Engineer: How does a small helical binder cover oily side chains that lie among charged ones, without burying a charge unpartnered? That is the problem on this bacterial DUF4351 domain-containing protein, where leucines and a methionine share helices with arginines and glutamates.

The target: MKGYEYQSDFAKKYVAQGRDLGRQEGRREGERAMLLRLLRARFGELPDAAVARIAGAETAALERWAERVLSAKTLADVLDGPS

The starting 94-residue minibinder: PTLSERLMRALRRIRRKAEEAAARGEVEEARTVLDSITWILLLFGLILALPPEEREEEAEIFSDHVELVREALGEEAREEVAELRRLAERALAQ

Computed backbone of the complex, before any changes:
């Protein structure tokens, strides 16, 4: 299952979604979806305001929040943390 | 240190190397690495948070982004790439 064949097919799909330089919107949308899934897995149901804030976020904000989420104890620690 | 702390340390080193590559004019390589850092962070978090039966795809995408870092930075990032791969193995064993 693992190996060349699996890597080729699956990698092509995700490389197109994650590295499509002509479709920066698609890459940001993937990052938003992943962050939302991670936050829900860690913190449960999210406030509508938090969902909206993440939905409108650019790469820099998503990157900052992603760096916080691994050590955060609360949703506010991720979105509003001291730095 | 925790798995998350080790991951953050490796990614900070990778980020510095991407910034150095950009300073040398390797702008596309640097962008690829910086984009992959975000994916690696998110996927690692998901691997730690999800049950084993729900994270196989996340682990595979994690590995794909680590390979993108290796391709972009080459030997400069060899130790960090190896650390990321070990971290994924450790996280999946939990």
């Amino acid at each position: 299952m693992k190996g060349y064949e699996y890597q080729s097919d699956f990698a092509k799909k995700y490389v197109a979604q994650g590295r499509d330089l002509g479709r920066q919107e698609g890459r940001r949308e993937g990052e938003r979806a992943m962050l939302l899934r991670l936050l829900r897995a860690r913190f449960g149901e999210l406030p509508d305001a938090a969902v909206a804030r993440i939905a409108g976020a650019e790469t820099a904000a998503l990157e900052r929040w992603a760096e916080r989420v691994l050590s955060a104890k609360t949703l506010a620690d991720v979105l509003d943390g001291p730095s | 240190p925790t798995l998350s702390e080790r991951l953050m340390r490796a990614l900070r080193r990778i980020r510095r190397k991407a910034e150095e590559a950009a300073a040398r004019g390797e702008v596309e390589e640097a962008r690829t690495v910086l984009d992959s850092i975000t994916w690696i962070l998110l996927l690692f978090g998901l691997i730690l948070a999800l049950p084993p039966e729900e994270r196989e795809e996340e682990a595979e995408i994690f590995s794909d982004h680590v390979e993108l870092v290796r391709e972009a930075l080459g030997e400069e990032a060899r130790e960090e790439v190896a650390e990321l791969r070990r971290l994924a193995e450790r996280a999946l064993a939990q």

Analyst: Every structure and effect on binding here is a computed estimate, plausible but unmeasured. Each variant mutates the binder and is compared with the parent sequence, the best design so far.

Engineer: What does L46->F + E57->D do?

Analyst: It is predicted to be strongly deleterious. On helix 2, F46 meets the target's M34, R37 and L38, as leucine does, but the binder shifts. D57 on helix 3 only grazes the target.

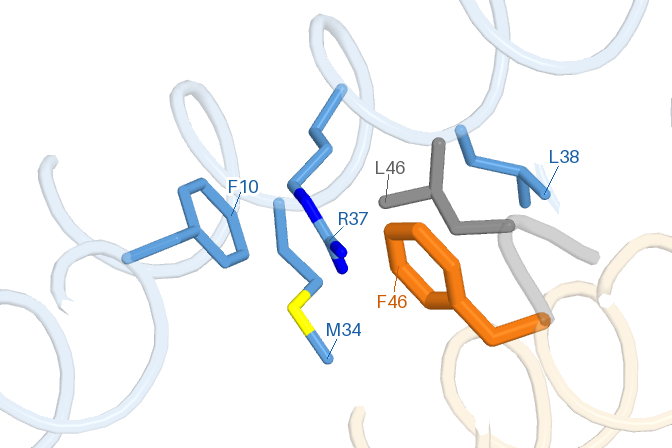
L46->F, old side chain gray and new orange, with target F10, M34, R37 and L38 in blue. Throughout, dashed lines are the polar contacts of just the one model drawn; the text counts only contacts that most of the models share.

Engineer: And L46->F + E60->R?

Analyst: This is also predicted to be very damaging. Position 60 has no stable contact either way, while F46 keeps the same partners in a shifted pose. Suspicion falls on the shared phenylalanine.

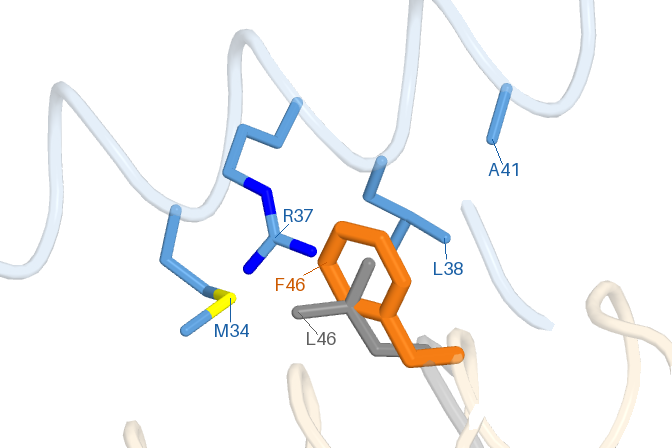
L46->F beside target M34, R37, L38 and A41.

Engineer: What about E57->Q?

Analyst: It is predicted to be neutral. Neither side chain steadily touches the target, so this charge seems dispensable.

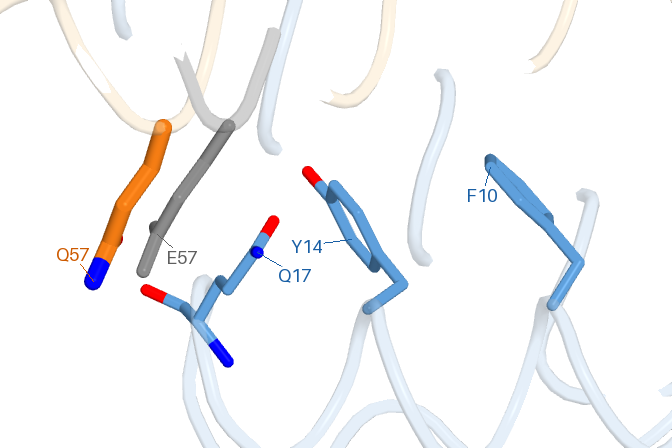
E57->Q with target F10, Y14 and Q17.

Engineer: How does S4->W + E54->Y + E60->R + I61->M fare?

Analyst: The set is predicted to be severely deleterious. W4 on helix 1 rests against target L70 as serine does, Y54 loses a faint contact with target R37, and the other two stay uninvolved. The pose moves, with no single culprit evident.

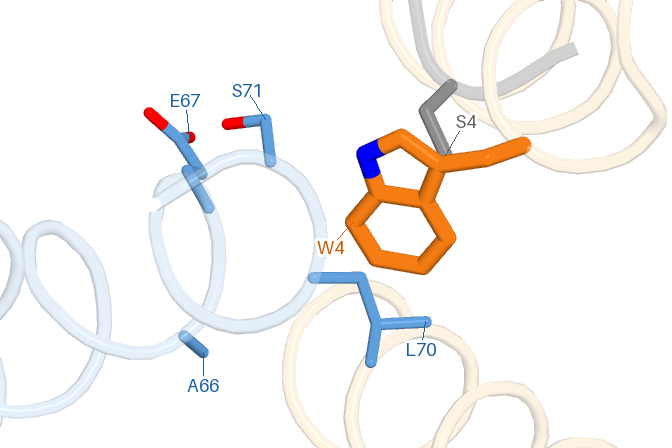
S4->W near target A66, E67, L70 and S71.

Engineer: And R15->H + L46->V + E60->Y + D64->E?

Analyst: That is predicted to be damaging. H15 loses arginine's salt bridges to target E63 and E67, and the shorter V46 reaches only target L38. Either loss could matter; positions 60 and 64 make no lasting contact.

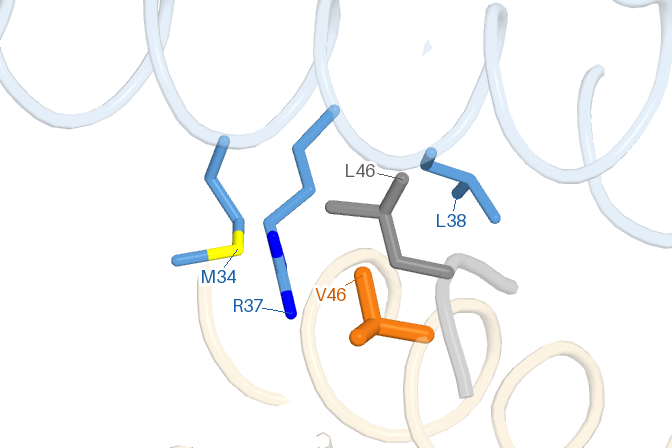
L46->V with target M34, R37 and L38.

Engineer: What does L46->F do alone?

Analyst: It is predicted to be strongly deleterious by itself. Its neighbours are unchanged, but the binder shifts and its S4 leaves target L70. Perhaps the rigid ring fits only by displacing the helices.

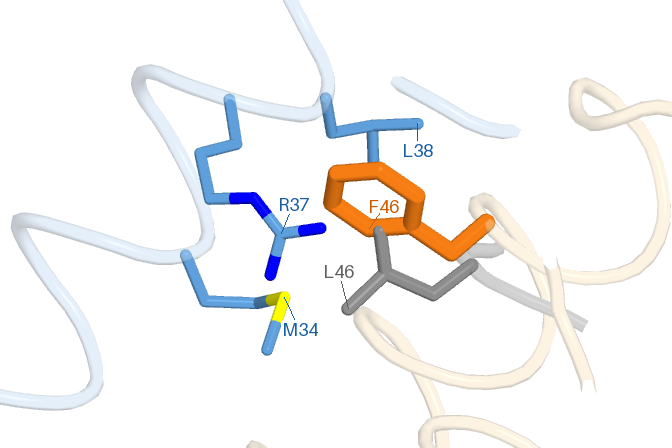
L46->F against target M34, R37 and L38.

Engineer: What about D35->N, on helix 2?

Analyst: It is predicted to be tolerated, without gain. Although the pose shifts, asparagine still touches target R27, and the lost salt bridge to it appears to matter little.

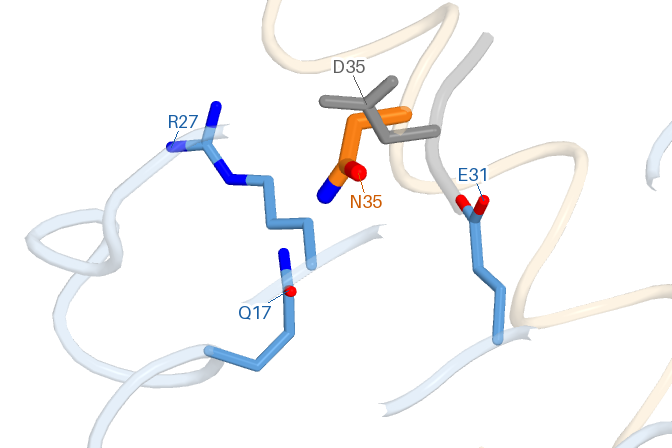
D35->N with target Q17, R27 and E31.

Engineer: And L46->Y?

Analyst: This is predicted to be beneficial, and becomes the parent sequence. Y46 keeps target M34, R37 and L38 and adds A41, while the binder resettles and its E28 pairs with target R19. Ring size alone therefore cannot explain phenylalanine's result; tyrosine's hydroxyl may better suit a partly exposed edge.

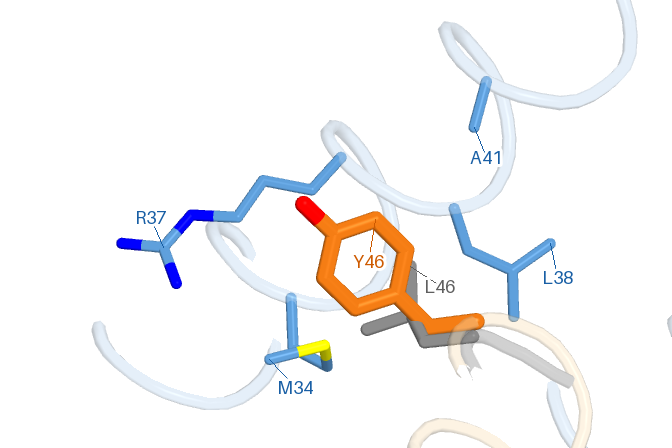
L46->Y with target M34, R37, L38 and A41, the old binder overlaid on the new pose.

Engineer: From there, what does L43->S do?

Analyst: It is predicted to be highly damaging. Leucine on helix 2 lies against target M34, which serine scarcely reaches. Lost hydrophobic cover is a likely cause, though the pose also shifts and the salt bridge to target R19 breaks.

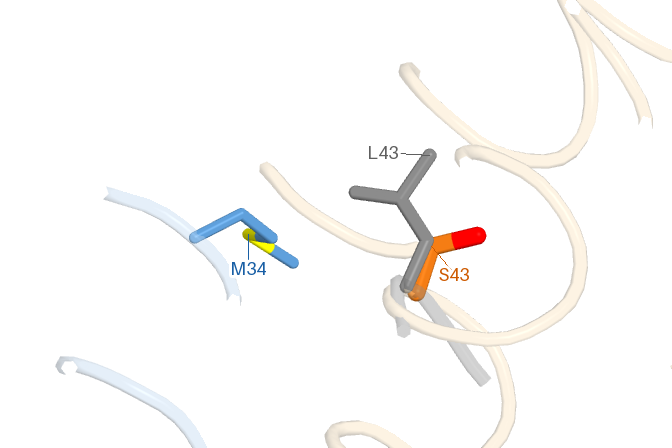
L43->S beside target M34.

Engineer: How about Y46->N + E71->T?

Analyst: The pair is predicted to be deleterious. N46 hydrogen-bonds to the target backbone but retains packing only with L38. T71 on helix 3 loses glutamate's contacts with target Y6, Q7 and S8. The new hydrogen bonding apparently cannot repay these losses.

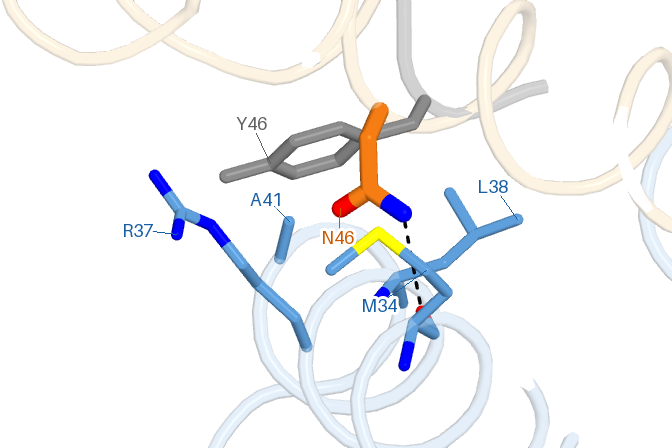
Y46->N with target M34, R37, L38 and A41.

Engineer: And W39->P + L43->S + Y46->L + I61->Y?

Analyst: Together they are predicted to be advantageous, and all four enter the parent sequence. On helix 3, previously uninvolved position 61 now reaches target Y14, R19, L21 and M34. P39 and S43 only brush the target where larger residues sat, and L46 gives up target A41. Y61 may replace the lost cover on M34, which could explain why serine is now acceptable, but no mutation can be credited alone.

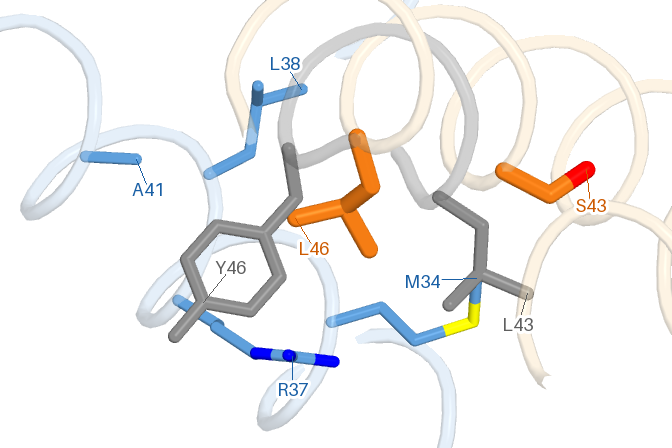
Y46->L and L43->S with target M34, R37, L38 and A41.

Engineer: What comes of D35->K + P39->H + Y61->V + E71->Y?

Analyst: It is predicted to be damaging. K35 puts a positive charge beside target R27 in place of a salt bridge, and V61 keeps only target M34. These changes may outweigh H39's contact with target E31 and Y71's with target A11 and K12.

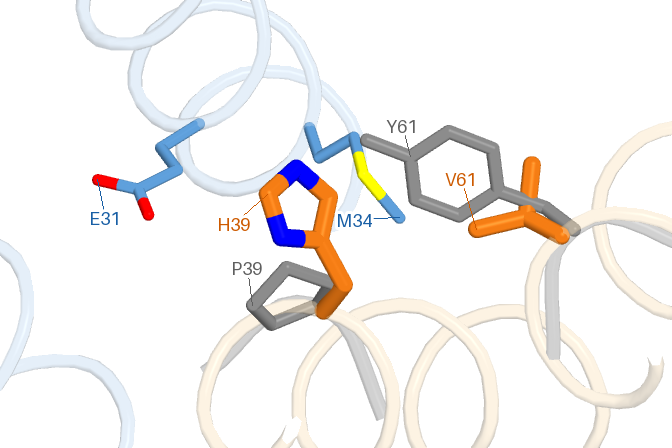
Y61->V and P39->H with target E31 and M34, the old binder overlaid on the new pose.

Engineer: And L41->I + Y61->R?

Analyst: This pair is predicted to be beneficial and is carried forward. I41 on helix 2 keeps target A66, E67 and L70, while R61 retains only target M34. The contacts don't explain the gain.

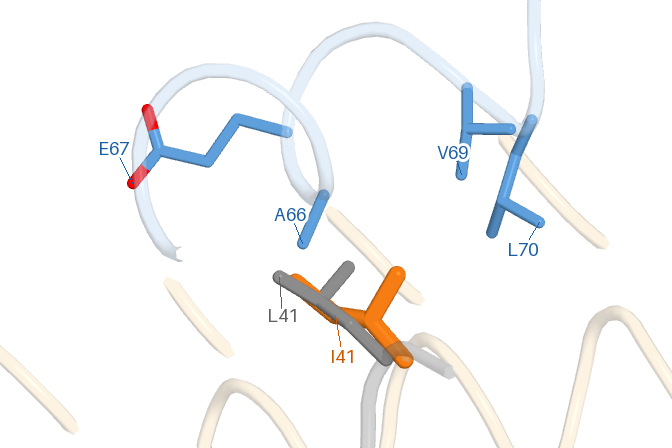
L41->I with target A66, E67, V69 and L70.

Engineer: What about M8->I + F44->A + L46->K + E54->R?

Analyst: It is predicted to be severely damaging, with a different pose altogether. K46 leaves leucine's partners to pair with target E31, and R54 loses the salt bridge to target R37. I8 moves from target E67 to L38 and L70, while position 44 stays marginal. Placing a charge on the hydrophobic face plausibly drives the rearrangement.

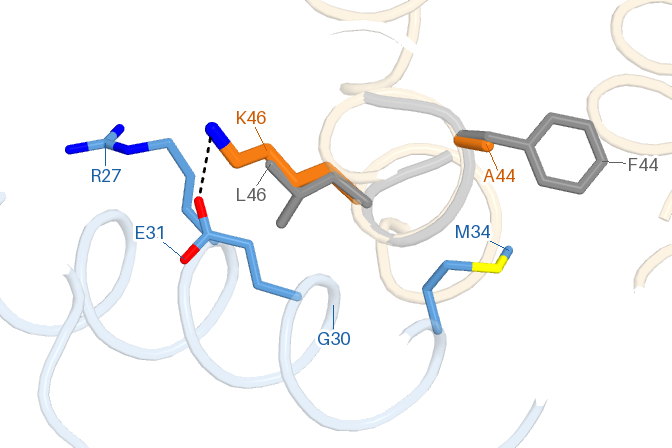
L46->K and F44->A with target R27, G30, E31 and M34, the old binder overlaid on the new pose.

Engineer: How does M8->Y fare, on helix 1?

Analyst: It is predicted to be neutral. Tyrosine keeps target E67 and adds L70 and backbone hydrogen bonding, while binder L42 loses target A66. The changes may cancel, and the parent sequence stays.

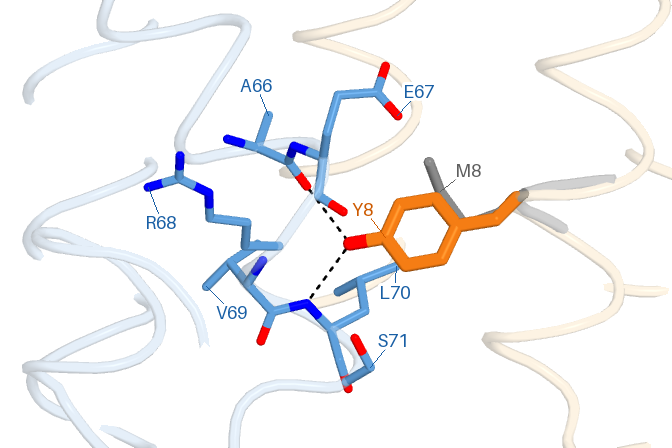
M8->Y beside target A66 through S71.

Engineer: And L42->T + S43->T + G45->P + L50->M?

Analyst: That is predicted to be strongly deleterious, and the binder cannot be placed reliably. In the parent sequence, L42 sits among target E31, M34, L35 and A66, and loop residue L50 meets target R37. Threonine at 42 may weaken that packing, and proline at 45 may distort helix 2.

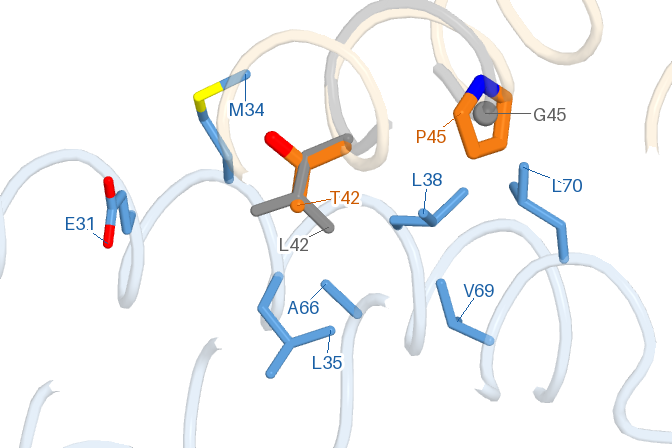
L42->T and G45->P, overlaid on the earlier pose, with target residues including M34, L35, L38 and L70.

Engineer: What does D35->P + S43->A do?

Analyst: It is predicted to be tolerated, leaving the parent sequence unchanged. P35 touches target R27 without a salt bridge, A43 still skims target M34, and binder E58 loses its pairing with target R37. Again, the charge at 35 looks optional.

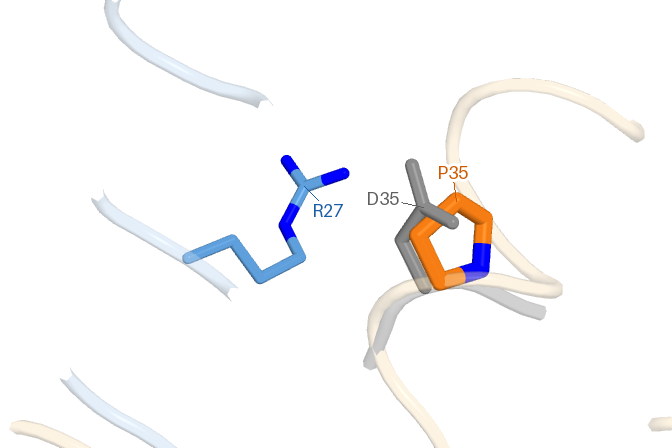
D35->P beside target R27.

Engineer: Which design is best overall?

Analyst: The one carrying W39->P + L41->I + L43->S + I61->R, predicted to bind far better than the start, with a confidently modelled interface.

Its sequence: PTLSERLMRALRRIRRKAEEAAARGEVEEARTVLDSITPIILSFGLILALPPEEREEEAERFSDHVELVREALGEEAREEVAELRRLAERALAQ

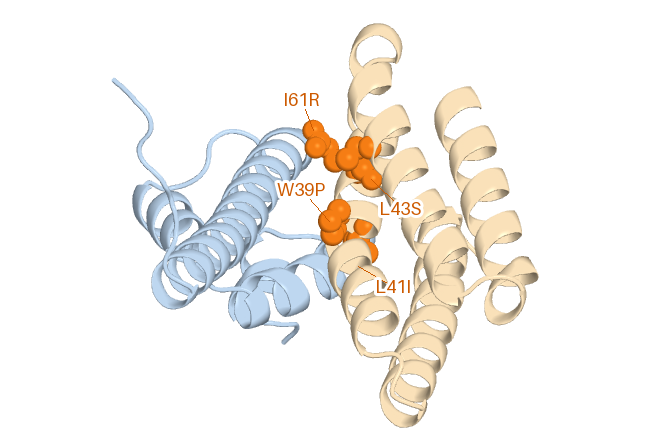
The final complex, target pale blue and binder pale orange, with side chains that differ from the start as orange spheres.

Engineer: So what does this target want from a binder?

Analyst: The predictions favor a hydrophobic face on helix 2: I41 against target A66, E67 and L70, L42 against M34 and L35, and L46 against M34, R37 and L38. Tyrosine also suits position 46 in one background, whereas phenylalanine is disfavored, as are the combinations placing valine, asparagine or lysine there. Small residues at 39 and 43 are favored in company with a long side chain at 61, tyrosine or arginine, reaching target M34.

Around that face, the model places complementary charges: binder R15 with target E67, and binder E54 and E58 with target R37. Position 35 accepts uncharged residues. On the weaker evidence of combined mutations, the predictions favor keeping R15 and E54, and avoiding a positive charge at 35, a polar residue at 42 or proline at 45.